# An antibody against the helices and loops of a bacterial GIY-YIG protein

The surface covered by this antibody Fv belonged to a bacterial GIY-YIG domain-containing protein. It took in a short strand, neighbouring helices with both charged and hydrophobic side chains, and an acidic loop near the C-terminus. All structures and binding outcomes described here were computed, not measured.

The target sequence: MNKRGFVYILTNQNQTVLYIGVTSNLKQRIYQHKNMLVEGFSKKYRTHKLVYYEIAENIESAILREKQLKRWHKDWKVNLIKQSNPDLDDLYDSL

The starting design: VH: QVQLQESGPGLVKPSETLSLTCTVSGFPIKKYFLHWVRQAPGKGLEWLGVIMPDGLTSYNTPFTSRLTISVDTSKNQFSLKLSSVTAADTAVYYCARLGRGGSDHWGQGTLVTVSS VL: EIVLTQSPDFQSVTPKEKVTITCRASQSVLKFLHWYQQKPDQSPKLLIKHASTLESGIPSRFSGSGSGTDFTLTINSLEAEDAATYYCQQRIITHLTFGQGTKLEIK

Backbone model:
Amino acid sequence: MNKRGFVYILTNQNQTVLYIGVTSNLKQRIYQHKNMLVEGFSKKYRTHKLVYYEIAENIESAILREKQLKRWHKDWKVNLIKQSNPDLDDLYDSL
Amino acid sequence: QVQLQESGPGLVKPSETLSLTCTVSGFPIKKYFLHWVRQAPGKGLEWLGVIMPDGLTSYNTPFTSRLTISVDTSKNQFSLKLSSVTAADTAVYYCARLGRGGSDHWGQGTLVTVSS
Amino acid sequence: EIVLTQSPDFQSVTPKEKVTITCRASQSVLKFLHWYQQKPDQSPKLLIKHASTLESGIPSRFSGSGSGTDFTLTINSLEAEDAATYYCQQRIITHLTFGQGTKLEIK
């Protein structure tokens, strides 16, 4: 069966803060973020606008990718996001 | 000036591995999403897969067990290996740099025929 | 997987006519839908990006519209050189898909 993983990036309304996460169920996970059901950084900074995601072959690859992206400077992450989503549209409604 | 060029054998025997190389110039290969797309004679475009800037790959579902995309940054090349080919894998193969906010750059395509 | 279904598969058209090609997505792709033109023995050529933005160098007789699941490519006043196969493509996710294609021929 499909064992794909997702690496995703959220931002706040003012687009000043980025949150990186990993999940096996992207739609459900973003719903949880948007409804403040995820404790910690995302709830504190209200990062619930989905601006980027990647599909990995499996969850293990997605976890490795998440770790790689967390080490990047914010400017590099913003450049990555804007290659696919230059207007920083919320991608949630497409899920 | 951005250029992409496919190269490799034009004839591959059934059950063997199809191997192609895309040589790029005009951009740093590790900074971009790089794709393989194929087109069987008289048929439509079929996306095969992508390699992302950090080497993570994503493949079209029918190809996940047979397809490998890799990059050699020292040679400005990325490659395609498709194992266990049949006549259904006969197609023109394109490499491409496709960006949502940037311009598209396609290779000219190379025909690969699977035949004994 | 996001399936794109084009209509029609084939159309024979007269120069100067208005031509409309549709693309329906199996789920919302927002505005991340692109249109390509492909002539025989050539690589695909990008015409329209993000549903409605004309690519540089493409004649203004081409236009795109739509969002979500339903998209349209329009050619106002067809020229003979527009005989080609047209594809829609979604890019909302890294797992790209193309429509099956629409072939236009000149009567």

Numbering is sequential along each chain and follows no antibody scheme. Binder residues are marked heavy or light, and all others belong to the target.

At the start, the heavy chain lay against E54, R65, W72, L80 and Q83, with a salt bridge from heavy D54 to R65. The light chain covered Y53 and the stretch from N85 to S94, where light K31 paired with D87 and D89. Each trial was made from, and compared with, the best variant so far, called the working design.

## The central contacts, from the strand to the acidic loop

Trial 1 replaced G to S at heavy position 99 and F to M at light position 32. Computed binding went down sharply. Light F32 had rested on N85 and L91, while heavy G99 only grazed Q83. The variant could not be placed reliably on the target, so its new contacts were unknown. Flexible methionine may have been a poor substitute for a flat ring, or serine may have crowded the heavy loop.

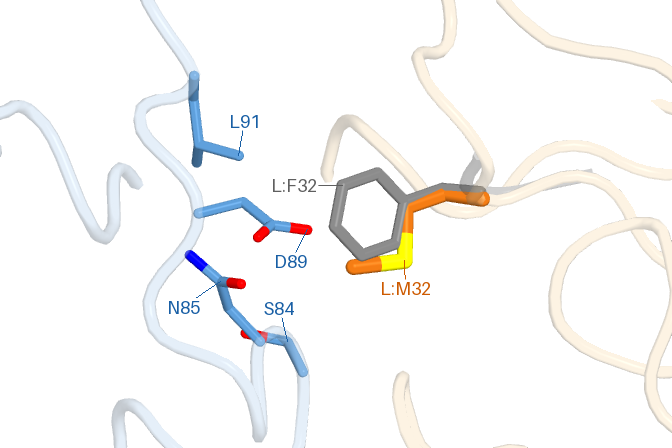
F to M at light position 32, overlaid on the earlier pose, with the old side chain gray, the new one orange, and target S84, N85, D89 and L91 blue. Only one of the repeated predictions is pictured each time, with dashes for its possible hydrogen bonds; the text counts only contacts that most of the models share.

Trial 2, L to R at heavy position 56 with R to Y at heavy position 100, underperformed badly in silico. Heavy L56 had leaned on R65, and heavy R100 had lain against Q83, sharing a backbone hydrogen bond with it. No dependable complex emerged. An arginine facing R65 would plausibly be repelled, though a rigid ring at heavy 100 could also have interfered.

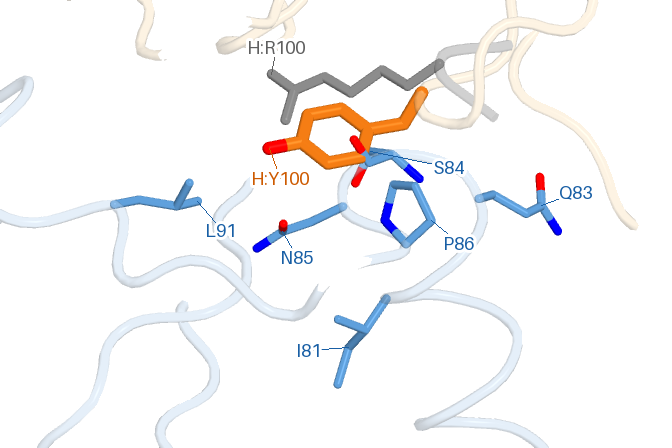
R to Y at heavy position 100, overlaid on the earlier pose near target Q83, S84, N85 and P86.

In trial 3, M to D at heavy position 52 and I to D at light position 93 were predicted to weaken binding greatly. Heavy M52 had touched E54, and light I93 had sat against Y53. The new arrangement was uncertain, but both replacements put charge where a nonpolar side chain had been, in one case beside an acidic target residue.

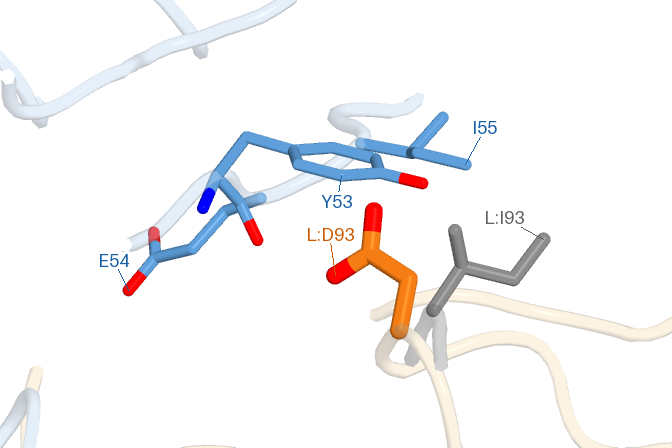
I to D at light position 93, overlaid on the earlier pose beside target Y53, E54 and I55.

Trial 4 combined L to I at heavy position 56 with S to T at light position 28, and was far inferior by the score. The original residues had met R65 and S94 respectively, and the variant found no convincing placement. Both replacements added a branch next to the backbone, but the contacts did not explain so large an effect.

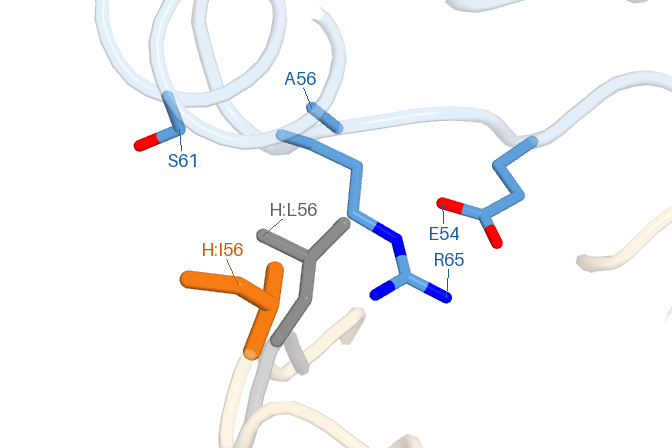
L to I at heavy position 56, overlaid on the earlier pose near target E54, S61 and R65.

Trial 5 brought Y to D at heavy position 59 and I to R at light position 93, a pair predicted to be strongly deleterious. Heavy Y59 had brushed E57, and light I93 had covered Y53. With the complex unresolved, possible causes were repulsion between aspartate and E57 and the loss of a compact hydrophobic partner for Y53.

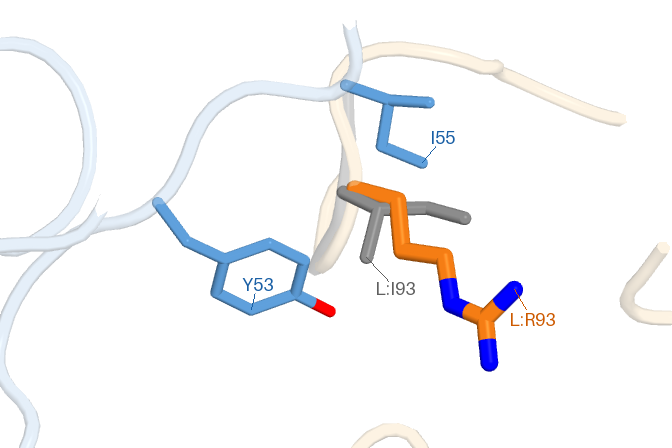
I to R at light position 93, overlaid on the earlier pose beside target Y53 and I55.

Trial 6 paired G to S at heavy position 99 with Q to L at light position 27. Computed binding fell steeply, and the starting sequence remained the working design. Light Q27 had hydrogen-bonded to the backbone of S94, which a leucine side chain cannot do. The variant had no trustworthy pose, and the loss of heavy G99 near Q83, shared with trial 1, was also a candidate cause.

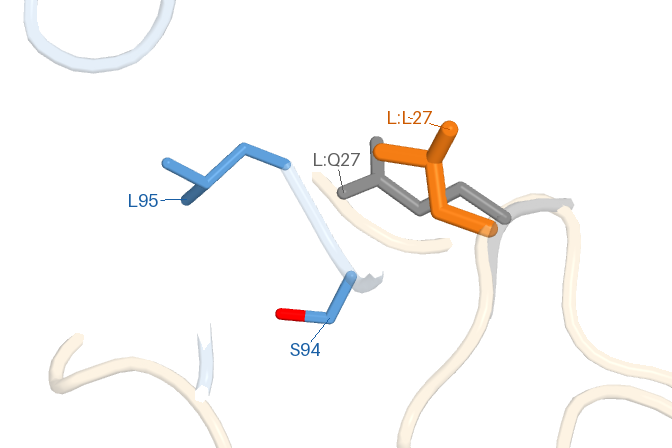
Q to L at light position 27, overlaid on the earlier pose near target S94 and L95.

## The helical face around R65, N79 and Q83

Trial 7 introduced P to L at heavy position 53 and L to Y at heavy position 56. It outperformed the working design in silico, and both replacements were kept. The proline had made no lasting contact, whereas heavy L53 reached N79. Heavy Y56 stayed on R65, where an aromatic ring can suit arginine's flat, charged end. Light L30 also gained D93, although heavy M52 left E54 and heavy R100 lost its backbone bond to Q83. Either replacement could have driven the gain.

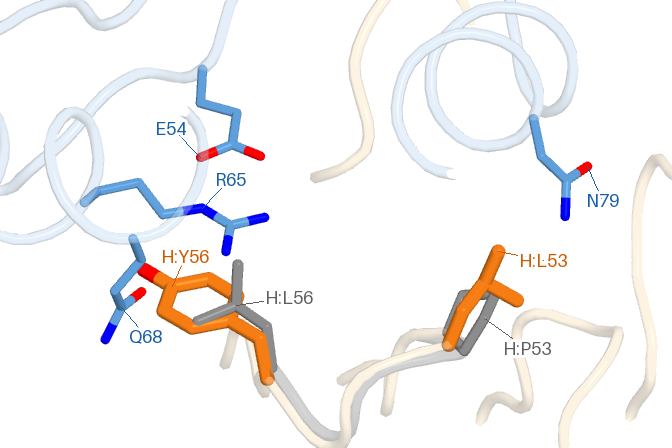
L to Y at heavy position 56 and P to L at heavy position 53, with the old binder overlaid on the new pose, near target E54, R65, Q68 and N79.

In trial 8, L to Y at heavy position 98 and I to L at light position 92 were predicted to be neutral, and neither was retained. Heavy 98 skimmed Q83 before and after. Light 92 traded faint contacts with S84, L91 and S94 for firmer packing on S94. Heavy M52 regained E54 and heavy R100 met P86, but heavy D54 lost a hydrogen bond to W72, so the changes may have cancelled out.

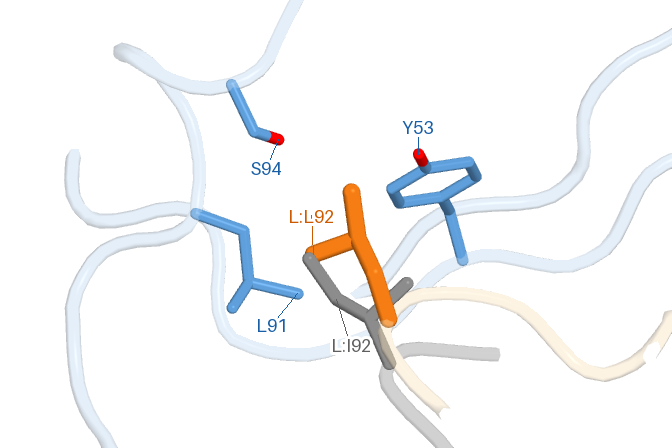
I to L at light position 92, with target Y53, L91 and S94.

Trial 9, K to N at heavy position 30 with R to S at light position 91, was predicted to strengthen binding greatly and became the working design. Neither site did much directly: heavy 30 went from no stable contact to grazing W76, and light 91 remained marginally in touch with S84. Elsewhere, heavy L53 gained W76 and Q83, while heavy D54 lost its hydrogen bond to W72. Removing long, positive side chains may have let the loops settle closer, though the contacts did not show which replacement mattered.

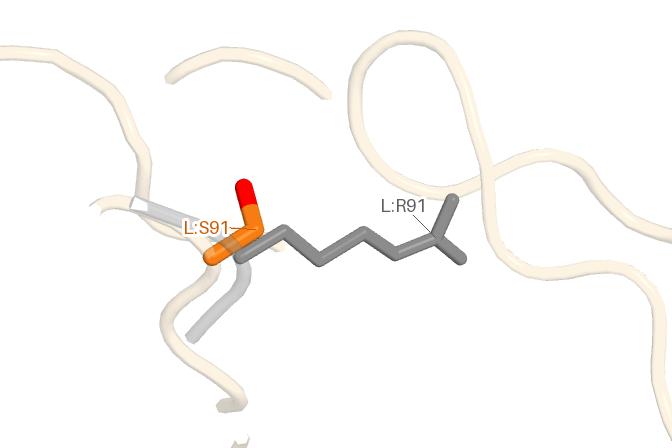
R to S at light position 91, with no target residue near enough to be drawn.

Trial 10 made the replacements L to V at heavy position 53 and Y to R at heavy position 56. It underperformed by a wide margin in silico. Heavy L53 had been nestled among W72, W76, N79, L80 and Q83, with heavy Y56 on R65, and the variant could not be positioned with confidence. Valine may have been too short for that largely hydrophobic patch, while arginine, as in trial 2, would have faced a like charge.

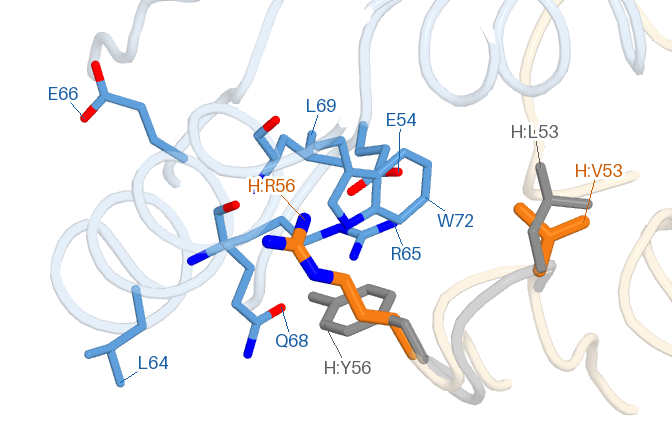
L to V at heavy position 53 and Y to R at heavy position 56, overlaid on the earlier pose near target E54, R65, Q68 and W72.

With F to L at heavy position 33 and L to M at heavy position 53, trial 11 left computed binding about level and was not carried forward. Heavy L33 still touched Q83 but lacked the phenylalanine's contact with L80 and its backbone hydrogen bond to Q83. Heavy M53 kept only W72 and L80 from the leucine's patch. A restored hydrogen bond from heavy D54 to W72 and new packing of light I92 on L91 may have compensated.

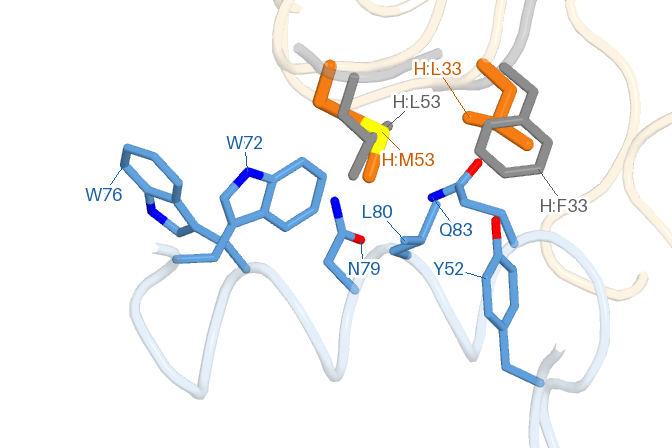
L to M at heavy position 53 and F to L at heavy position 33, with target W72, W76, N79, L80 and Q83.

## Around E54 and across to the light chain

Trial 12 joined S to Y at heavy position 58 with R to G at heavy position 100. The result was superior by the score and became the working design. The serine had no persistent partner, but heavy Y58 lay against E54 and hydrogen-bonded to it, a natural role for a long ring tipped with a hydroxyl. Heavy G100 gave up the arginine's hydrogen bond to N79 and its packing on Q83, yet kept the backbone bond to Q83, which had re-formed by then. Heavy Y56 also reached Q68, and light I93 reached I55. The arginine side chain thus appeared dispensable, though neither replacement was tested alone.

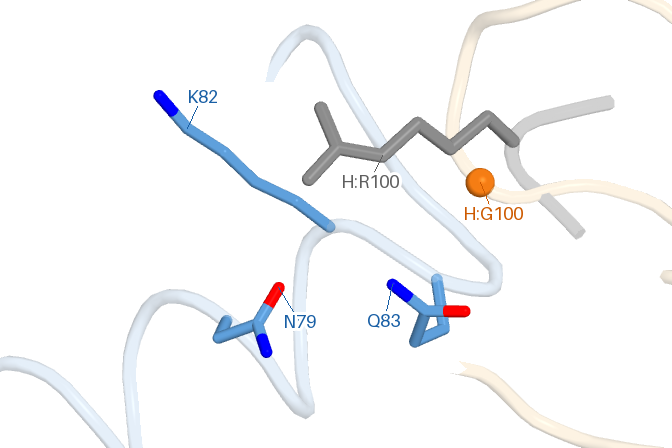
R to G at heavy position 100, with target N79, K82 and Q83.

In trial 13, M to Y at heavy position 52 and Y to F at heavy position 56 were predicted to weaken binding. Where the methionine had touched E54, heavy Y52 met W72, N79 and L80, hydrogen-bonding to N79 and the backbone of W76. Heavy F56 kept R65, left Q68 and added E54, L69, W72 and L80, while its neighbours formed new hydrogen bonds. However, heavy L53 lost N79, L80 and Q83. The new rings seemed to displace packing worth more than they supplied.

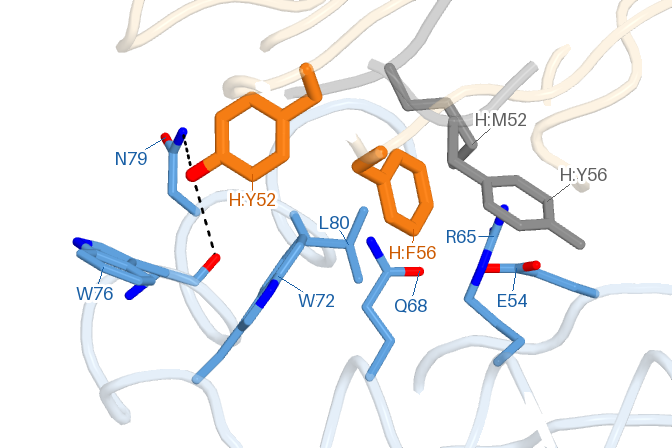
Y to F at heavy position 56 and M to Y at heavy position 52, with target E54, R65, W72, W76, N79 and L80.

Trial 14 carried L to G at heavy position 53 and F to R at light position 32. Computed binding dropped far below that of the working design, and no reliable pose remained. Glycine offered no side chain to the patch around W76 and L80, and arginine put a charge where a ring had covered N85 and L91. Either loss might have been enough.

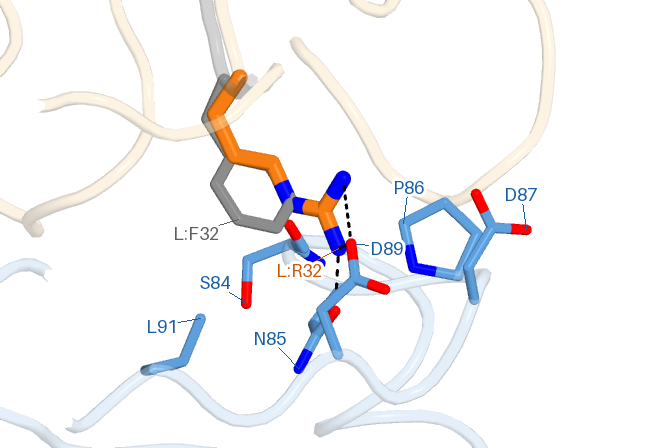
F to R at light position 32, with target N85, P86, D87, D89 and L91.

Trial 15, M to Y at heavy position 52 with L to M at heavy position 53, was predicted to be highly deleterious. Heavy Y52 held on to E54 and added L80. Heavy M53 retained N79, L80 and Q83 but lost W72 and W76. Since methionine there had been tolerated in trial 11, the tyrosine or the combination was the likelier cause, perhaps by drawing heavy 53 off the tryptophans.

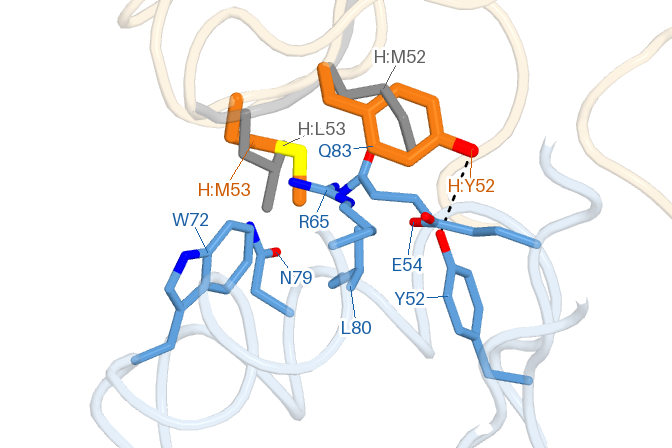
L to M at heavy position 53 and M to Y at heavy position 52, with target E54, W72, N79, L80 and Q83.

Trial 16 coupled M to Y at heavy position 52 with D to N at heavy position 54, and was inferior by the score. Heavy Y52 exchanged the E54 contact for those it had made in trial 13, and heavy L53 again lost N79, L80 and Q83. Uncharged heavy N54 kept neither the salt bridge to R65 nor the contact with W72. New hydrogen bonds from heavy Y56 to target Y52 and E54 apparently did not make up the difference.

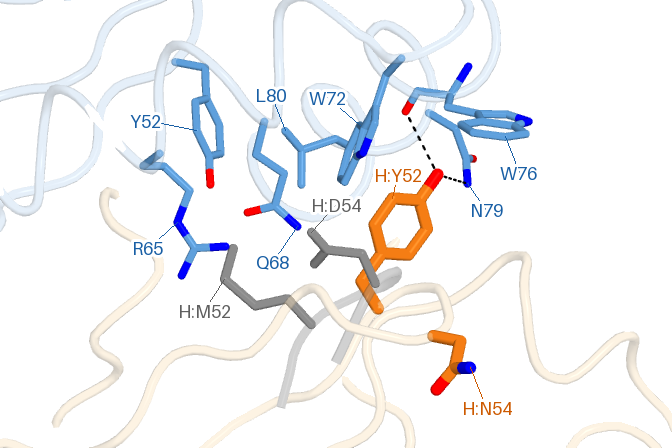
M to Y at heavy position 52 and D to N at heavy position 54, with target R65, W72, W76, N79 and L80.

## The whole interface

The best design of the series came from trial 12, and its predicted binding was far stronger than that of the start. It carried K to N at heavy position 30, P to L at heavy 53, L to Y at heavy 56, S to Y at heavy 58, R to G at heavy 100 and R to S at light 91.

The final design: VH: QVQLQESGPGLVKPSETLSLTCTVSGFPINKYFLHWVRQAPGKGLEWLGVIMLDGYTYYNTPFTSRLTISVDTSKNQFSLKLSSVTAADTAVYYCARLGGGGSDHWGQGTLVTVSS VL: EIVLTQSPDFQSVTPKEKVTITCRASQSVLKFLHWYQQKPDQSPKLLIKHASTLESGIPSRFSGSGSGTDFTLTINSLEAEDAATYYCQQSIITHLTFGQGTKLEIK

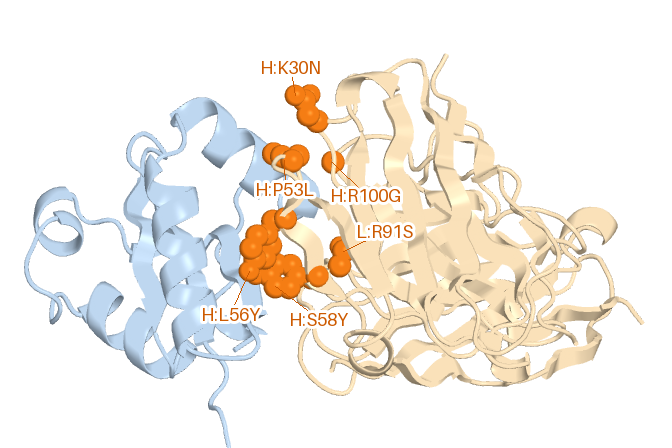
The final complex, with the target pale blue, the binder pale orange and the side chains that differ from the start as orange spheres.

Against this target, the predictions favored a second heavy-chain loop with distinct jobs: leucine at heavy 53 for the patch around W72, W76 and L80, aspartate at heavy 54 for R65, and tyrosines at heavy 56 and 58 for R65, Q68 and E54. Flexible methionine suited heavy 52. Heavy K31, F33 and G100 held Q83 through backbone hydrogen bonds, and smaller, uncharged residues were favored as a pair at heavy 30 and light 91.

On the light chain, the favored design kept hydrophobic light L30 and F32 over L91, light I93 against Y53 and I55, and positive light K31 beside D87 and D89.

Because the replacements came in pairs, the cautions are inferences. The predictions disfavored like charges facing R65 or E54, charged residues at light 32 or 93, short side chains at heavy 53 and serine at heavy 99. They also disfavored tyrosine at heavy 52, which each time gained contacts while heavy 53 lost its own.